Mutating an antibody Fv against a bacterial DUF433 domain-containing protein

The target was a bacterial DUF433 domain-containing protein: MPKALKNYISYNPSILSGNATVSGTRIPVDRVFSLVKQGYSTSSLEEEFPHVEPKKIQNLIAYLMRAGLDAYETSRKIQVTS

The starting Fv, numbered sequentially along each of VH and VL, was: VH: EVKLEESGGGLVQPGGSMKLSCVASGFTVNEYYMNWVRQSPEKGLEWVAEIYLWGGRVGTHYAESVKGRFTISRDDSKSSVYLQMNNLRPEDTGIYYCTREGEGTPAYWGQGTLVTVSA VL: DIVLTQSPASLAVSLGQRATISCRASESVELFFDSFMNWFQQKPGQPPKLLIYSADNLESGVPARFSGSGSGTDFSLNIHPMEEDDIAMYFCQQSNEYPVTFGGGTKLEIK

In silico complex, binder last:
Amino acid sequence: MPKALKNYISYNPSILSGNATVSGTRIPVDRVFSLVKQGYSTSSLEEEFPHVEPKKIQNLIAYLMRAGLDAYETSRKIQVTS
Amino acid sequence: EVKLEESGGGLVQPGGSMKLSCVASGFTVNEYYMNWVRQSPEKGLEWVAEIYLWGGRVGTHYAESVKGRFTISRDDSKSSVYLQMNNLRPEDTGIYYCTREGEGTPAYWGQGTLVTVSA
Amino acid sequence: DIVLTQSPASLAVSLGQRATISCRASESVELFFDSFMNWFQQKPGQPPKLLIYSADNLESGVPARFSGSGSGTDFSLNIHPMEEDDIAMYFCQQSNEYPVTFGGGTKLEIK
């Protein structure tokens, strides 16, 4: 994993029992994922979390898109090799 | 107040070993990326090693020049980070700083501890 | 490895004038909408002190006469007006990729 990529998600043992949060916040990554699944746009997410810098929301969405692409590519490679 | 204090430096012969300590206060060590950075007149500032927590697991990274010889470790109960240095070489000579990195930024540095590797 | 090339290596600036220090990266130090470029000041016998983070953000407690700019591979530190307290070494640093790397430094003096 690239070094800079680790700056967007935090695993802090004292927050949510060490579950993933948006770095610098107590917001569960799973909550953001759930809202995205409901069809929230970037701007709707910014409204939902008004105390979070908009750039942090934008970066998190970019992070999720990259993570999803990486997961898809891994799944495709497994199918090809079997 | 965030504070980092390094110790354990000194004079050592080439091929020798040394263990550096960094005691942290004002924050919880496992919540941040902790690093060792060294400085010498010949090479300037050089990143050495990093230790972090990711997905509940400890991760480490090393500069190529120290890989296999140095080991970064952490004791959360003592709020401490360590650097075990083996098979030391003259080019490892320098001031070793402990740093706390948040979101890609090493904003906090200790005062450093001097390591001299000389015959 | 991302190599950071600082210029000039040494700079003398009159009090009250502008000092500009350049840092050029061999590869982009950006990810998504962030730049992972920082600037440090170092005085003799002291550790480096953070001045600017993420290319252009002033660290808390740092005087407003310090500013940073740039993107991609080209970055600058600007000091205006120059004061005696600013006599120091200055370093750029990237944390975009392992290994973390630093520039070679710029010595800033009063002319």

All structures here were predicted, and all binding outcomes were computed from them rather than measured.

In the first trial, VH Tyr52Trp seemed, in the prediction, to diminish affinity sharply. Tyr52, in CDR-H2, had packed against target Lys6, but the tryptophan variant could not be placed on the target with confidence. The larger ring may not have fitted there. The starting design remained the incumbent, the best design so far.

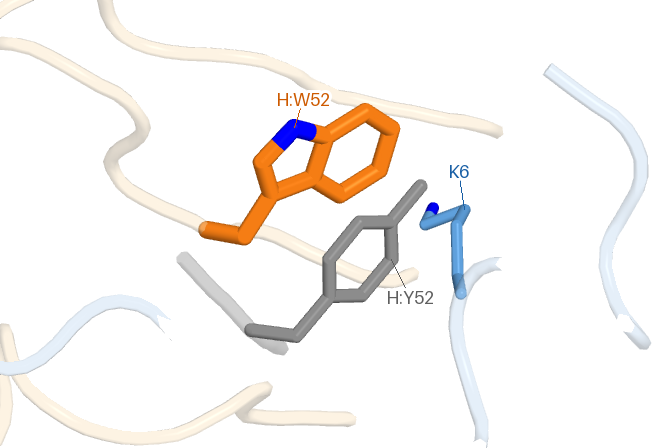
VH Tyr52Trp beside target Lys6, with the old side chain in gray, the new one in orange and the target in blue. Dashes in these pictures mark polar contacts in a single prediction; the discussion ignores those that don't recur across predictions.

With VH Tyr52Asp and VL Phe32Met in place, predicted binding fell steeply. Phe32, in CDR-L1, had lain against target Leu5, Tyr8, Ala62, Tyr63 and Arg66, bridging two helical segments. No reliable complex emerged. Each mutation removed an aromatic ring from the interface, and either could have been responsible.

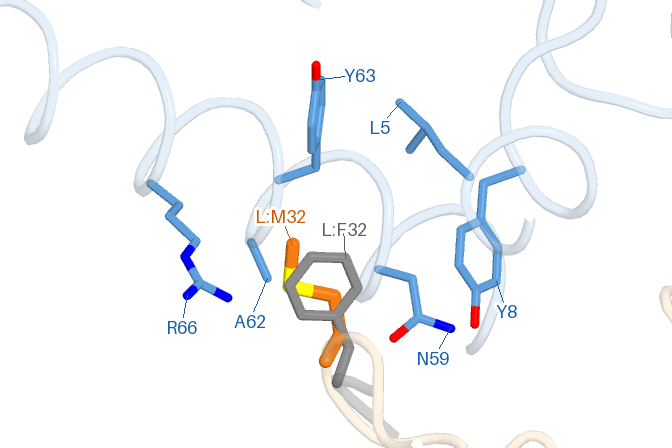
VL Phe32Met with target Leu5, Tyr8, Asn59, Ala62, Tyr63 and Arg66.

Swapped into the incumbent, VH Gly55Ser severely impaired modelled binding. This CDR-H2 glycine had only grazed target Tyr11, and the variant had no dependable binding position. So faint a contact did not explain so large a loss.

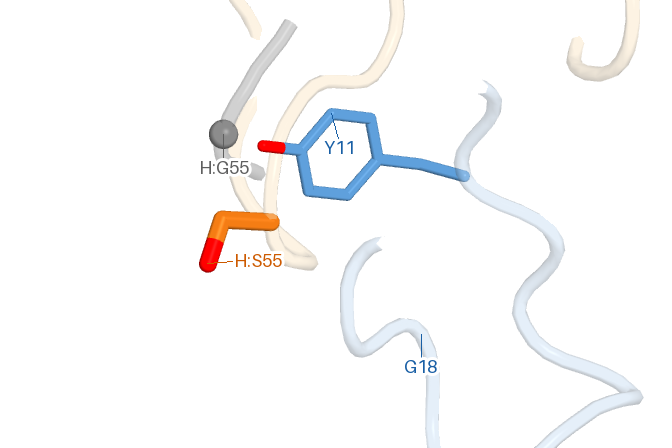
VH Gly55Ser with target Tyr11 and Gly18.

The next trial combined VH Glu103Asp, VH Pro106Tyr and VL Tyr98Asp. Relative to the incumbent, predicted affinity was greatly lowered. In CDR-H3, Glu103 had formed a salt bridge with target Lys56, while Pro106 made no lasting contact. Tyr98, in CDR-L3, had packed on target Lys3. A shorter acid, an altered loop or a lost ring could each have mattered, but the variant's placement was too uncertain to say.

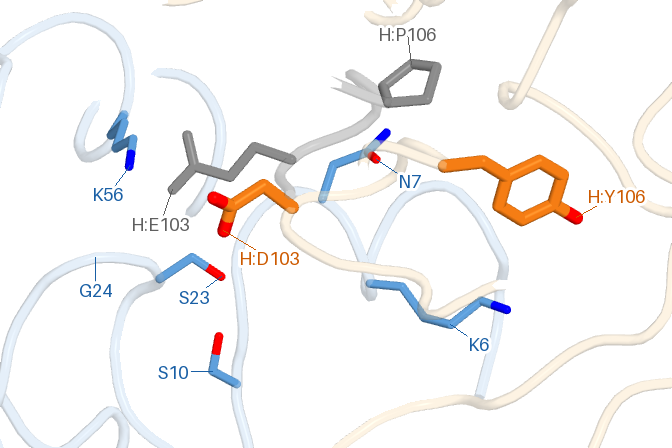
VH Glu103Asp and Pro106Tyr with target Lys6, Asn7, Ser10, Ser23, Gly24 and Lys56.

The pairing of VH Tyr33Phe and VL Asn96Met seemed to help predicted binding. In CDR-H1, Phe33 gave up the tyrosine's hydrogen bond to the backbone of target Lys6 but still packed on that residue. VH Trp54 now hydrogen bonded to the backbone of target Lys6 and Ile9, while losing its packing on Ile9. In CDR-L3, Met96 kept the asparagine's backbone hydrogen bond to target Ala4, added one to Lys3 and packed on Pro2, a surface suited to a flexible, nonpolar side chain. Neither mutation could be credited alone, and both were carried forward in the new incumbent.

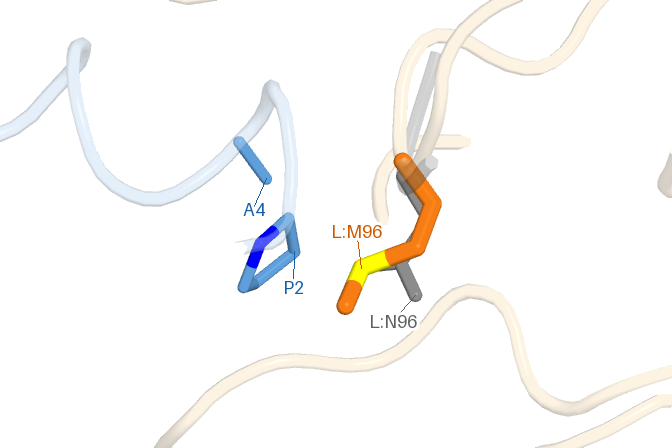
VL Asn96Met with target Pro2 and Ala4.

The binder carrying VH Phe33Asn and VH Gly55Leu was predicted to underperform the incumbent badly. Asn33 no longer packed on target Lys6 and only brushed Lys3. Leu55 made a backbone hydrogen bond to target Tyr11, and VL Asp34 gained a salt bridge with target Lys55. However, VH Trp54 lost its hydrogen bonds to the target backbone, and VH Asn30 left target Pro13. The missing ring or the added bulk may have unsettled these VH loops.

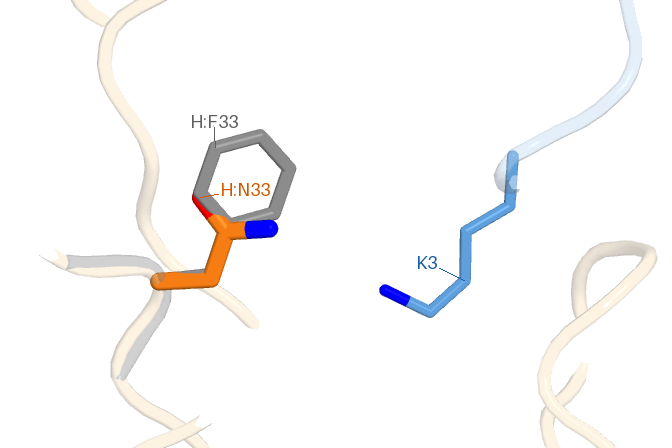
VH Phe33Asn near target Lys3, with the old binder laid onto the new pose.

VL Phe36His seemed to enhance affinity in the model. This CDR-L1 phenylalanine had packed on target Ala4, Asn7 and Tyr8. Histidine still packed on Ala4 and Tyr8 but also hydrogen bonded to Asn7 and Tyr8, and VH Glu103 gained a backbone hydrogen bond to target Asn7. The imidazole probably suited this partly polar patch because it kept a flat ring while offering nitrogens for hydrogen bonding. This variant became the incumbent.

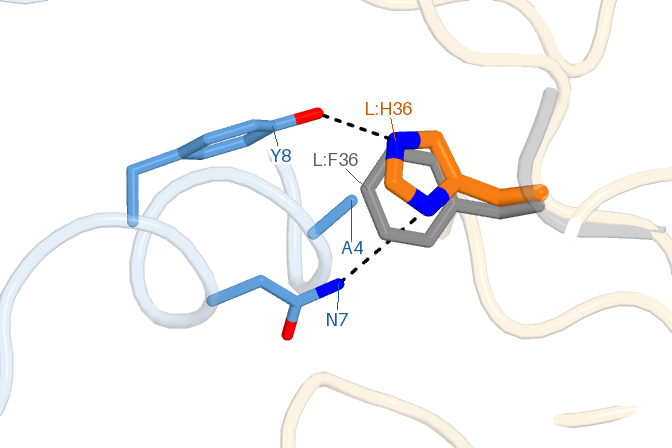
VL Phe36His with target Ala4, Asn7 and Tyr8.

With VL Phe32Tyr, Phe33Met and Tyr98Phe in place, computed binding fell. Tyr32 retained most of its packing, trading target Arg66 for Asn59, and Phe98 still lay against target Lys3. In CDR-L1, VL Phe33 had reached target Lys55, Gln58 and Asn59, whereas methionine held only Asn59. VL Asp34 also stopped packing on target Tyr8. Reduced coverage of the target's helix was a plausible cause, although no mutation was isolated.

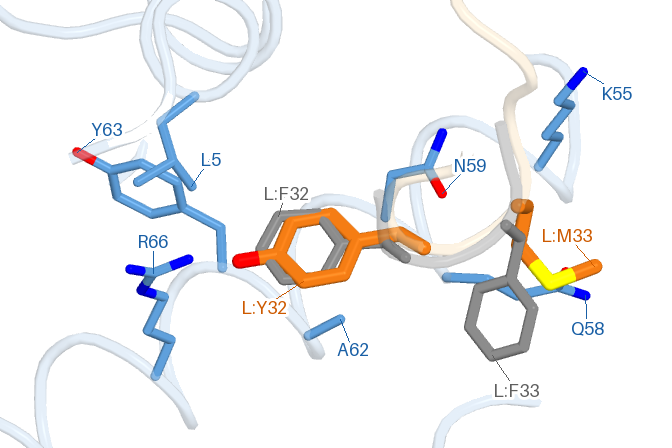
VL Phe32Tyr and Phe33Met with target Leu5, Lys55, Gln58, Asn59, Ala62, Tyr63 and Arg66.

Introduced into the incumbent, VL Tyr98Pro greatly impaired predicted binding, leaving no credible complex. Proline removed the ring that had rested on target Lys3, and it also restricts the backbone. Either lost packing or a distorted CDR-L3 could account for the result.

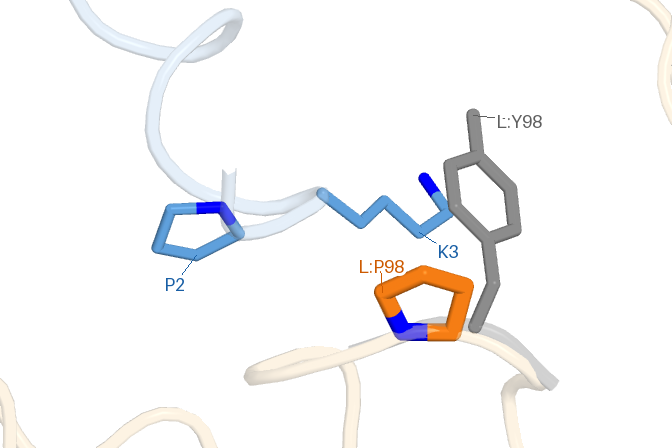
VL Tyr98Pro near target Pro2 and Lys3, with the variant laid onto the earlier design's pose.

VH Gly55Ser was then tried in the current incumbent, and predicted affinity was neither appreciably raised nor lowered. Serine packed on target Tyr11, which glycine had scarcely reached, and VL Glu97 picked up packing on target Pro2. The same mutation had been very damaging in the starting design, so its effect apparently depended on the background. It was not retained.

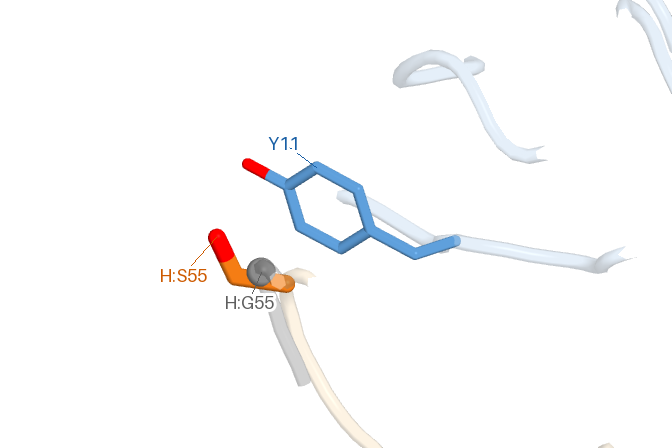
VH Gly55Ser beside target Tyr11.

Combining VH Gly55Ser with VL Ser35Asp seemed to hurt modelled binding considerably. Ser55 packed on target Tyr11 and hydrogen bonded to its backbone, while VL position 35, in CDR-L1, made no persistent contact as either residue. VH Trp54 gained packing on target Met1 and Ser10, but VH Glu31 lost target Asn12 and Ser14, and VH Glu103 shifted its packing from target Ser23 to Asn7. Since Gly55Ser alone had been neutral in this background, the aspartate was implicated, perhaps through an indirect effect on its loop.

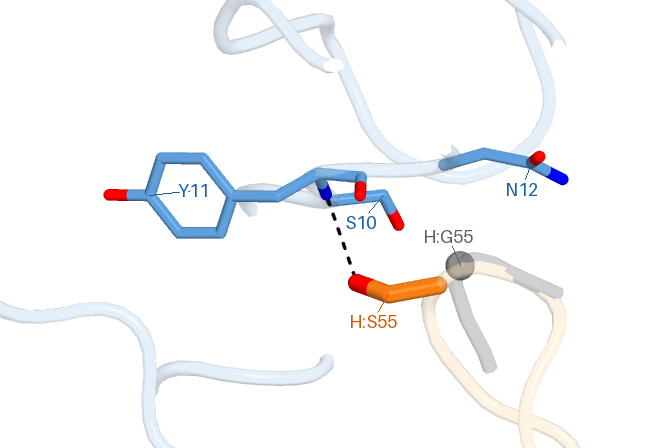
VH Gly55Ser with target Ser10, Tyr11 and Asn12, the old binder laid onto the new pose.

The binder carrying VH Trp54Tyr and VH Gly55Ser roughly matched the incumbent in predicted binding. Like the tryptophan, Tyr54 in CDR-H2 packed on target Lys6 and Tyr11 and hydrogen bonded to the backbone of Ile9, though it lacked the bond to the Lys6 backbone. Ser55 again rested on target Tyr11. The smaller ring appeared to do much the same job, and the incumbent stood.

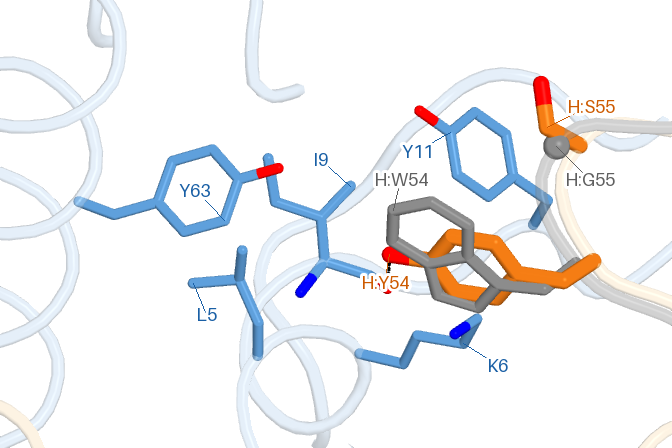
VH Trp54Tyr and Gly55Ser with target Leu5, Lys6, Ile9, Tyr11 and Tyr63.

Together, VL Phe32Leu, Asp34Lys and Glu97Gln seemed to diminish computed affinity drastically, and no trustworthy pose was found. Leucine removed the ring between the target's helical segments. Asp34 had packed on target Tyr8 and hydrogen bonded to Tyr8 and Asn59, and lysine reversed its charge close to target Lys55. Glu97, in CDR-L3, had hardly touched target Lys3. The CDR-L1 mutations were thus the likelier causes, though this remained an inference.

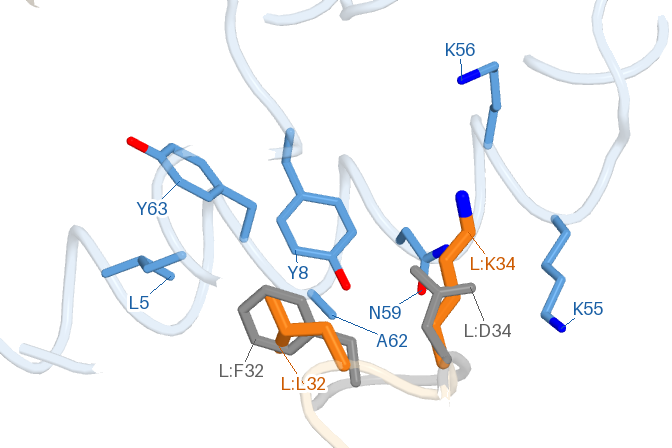
VL Phe32Leu and Asp34Lys with target Leu5, Tyr8, Lys55, Lys56, Asn59, Ala62 and Tyr63, the variant laid onto the earlier design's pose.

With VH Trp54Tyr alone in place, predicted binding stayed about level. Tyrosine packed on target Lys6, Ile9 and Tyr11 and kept the hydrogen bond to the Ile9 backbone. New packing on Ile9 may have offset the lost bond to the Lys6 backbone. The incumbent kept its tryptophan.

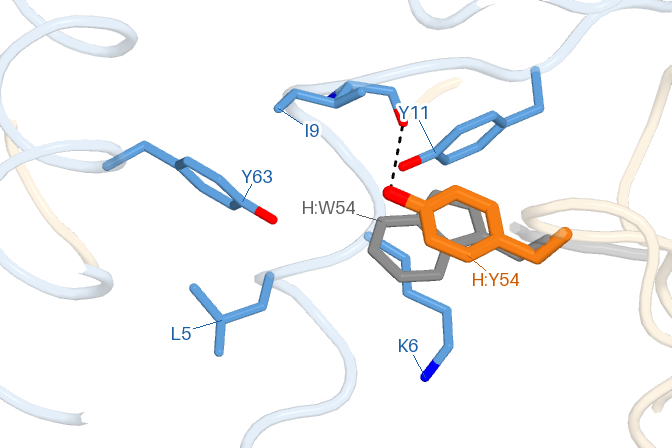
VH Trp54Tyr with target Leu5, Lys6, Ile9, Tyr11 and Tyr63.

Swapped into the incumbent, VL Ser95Thr did not noticeably alter modelled binding. At this CDR-L3 position, both residues only skimmed target Lys3 and Ala4. The extra methyl group apparently found room but little to pack against, and the mutation was set aside.

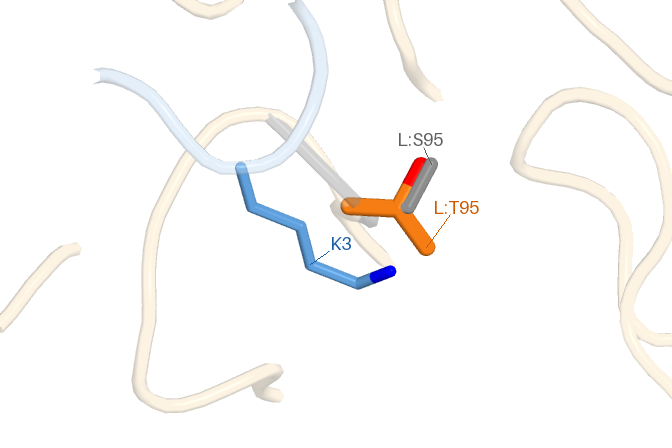
VL Ser95Thr near target Lys3.

Another trial paired VH Gly55Ser with VL Glu30Lys. Relative to the incumbent, expected affinity was essentially unchanged. Ser55 packed on target Tyr11 as before. VL position 30, in CDR-L1, had no stable target contact with either side chain, which may explain why reversing its charge was tolerated. Neither mutation was adopted.

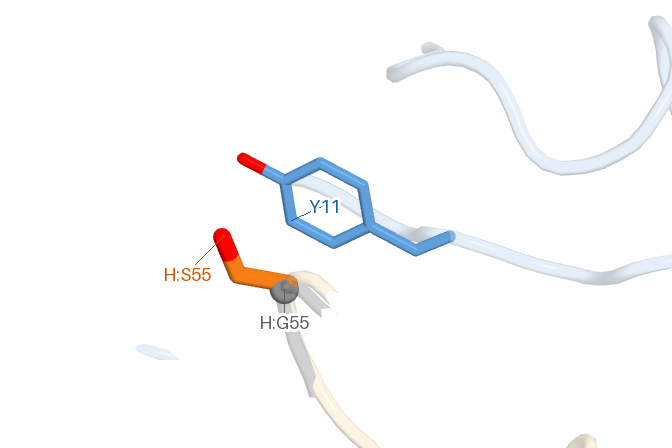
VH Gly55Ser against target Tyr11.

The combination of VH Glu50Trp, VL Asp34Gln and VL Met96Val seemed to hurt predicted binding severely, and the variant could not be positioned reliably. Glu50, in CDR-H2, had formed a salt bridge with target Lys3, which tryptophan could not reproduce. Glutamine removed the charge that Asp34 had held near target Tyr8 and Asn59, and valine was perhaps too short to reach target Pro2. Their separate effects could not be distinguished.

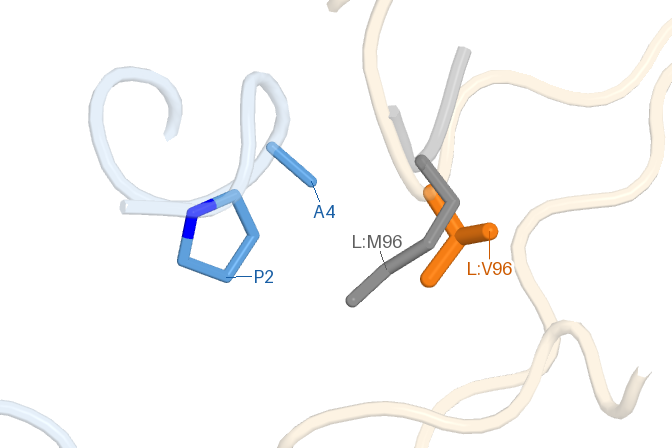
VL Met96Val near target Pro2 and Ala4, with the variant laid onto the earlier design's pose.

The binder carrying VH Trp54Tyr, VL Glu30Lys and VL Ser95Thr was predicted to outperform the incumbent. Tyr54 packed on target Lys6, Ile9 and Tyr11 and hydrogen bonded to the Ile9 backbone. Lys30 remained without a steady contact, and Thr95 still only skimmed target Lys3 and Ala4. Elsewhere, VH Glu103 gained a hydrogen bond to the backbone of target Gly24. Each mutation had appeared in an earlier neutral trial, so small effects may have added up, but the contacts did not clearly explain the gain. All three were kept.

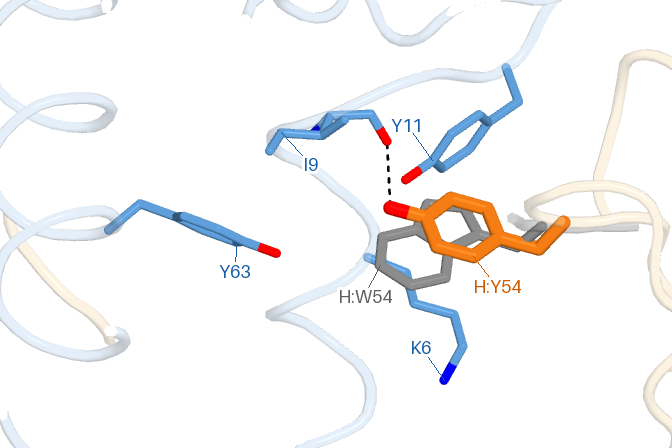
VH Trp54Tyr with target Lys6, Ile9, Tyr11 and Tyr63.

This variant was the best overall, with a confidently modelled interface and far better predicted binding than the starting design. It carried VH Tyr33Phe and Trp54Tyr, and VL Glu30Lys, Phe36His, Ser95Thr and Asn96Met.

Its sequence was: VH: EVKLEESGGGLVQPGGSMKLSCVASGFTVNEYFMNWVRQSPEKGLEWVAEIYLYGGRVGTHYAESVKGRFTISRDDSKSSVYLQMNNLRPEDTGIYYCTREGEGTPAYWGQGTLVTVSA VL: DIVLTQSPASLAVSLGQRATISCRASESVKLFFDSHMNWFQQKPGQPPKLLIYSADNLESGVPARFSGSGSGTDFSLNIHPMEEDDIAMYFCQQTMEYPVTFGGGTKLEIK

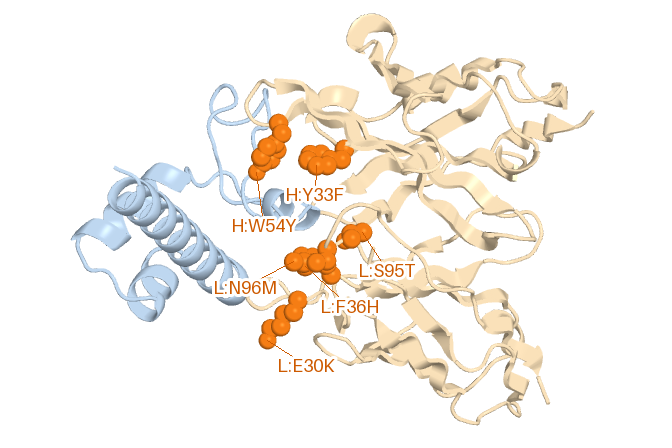
The final complex, with the target in pale blue, the binder in pale orange and side chains that differ from the start as orange spheres.

The predictions favored a binder that surrounded the target's N-terminal helix with rings and acids. Target Lys3 paired with VH Glu50 and Glu101 and packed against VL Tyr98 and Val100. Target Lys6 was met by aromatic residues at VH 33, 52 and 54, with tyrosine preferred to tryptophan at 52 and either accepted at 54. The clearest single gain came from a ring able to hydrogen bond, VL His36, beside target Asn7 and Tyr8. Nonpolar VL Met96 against target Pro2 was favored in company with VH Phe33.

Where that helix met the one spanning target Lys55 to Arg66, the favored designs kept VL Leu31, Phe32 and Phe33 for packing and Asp34 for polar contacts. VH Glu103 reached target Lys56, and VH Glu31 held the loop around target Asn12 and Ser14. The models argued against proline at VL 98 and probably aspartate at VL 35, and gave no reason to replace glycine at VH 55. They also disfavored variants that removed interface rings or altered the acids near the target's lysines, although most of that evidence came from mutations made in combination.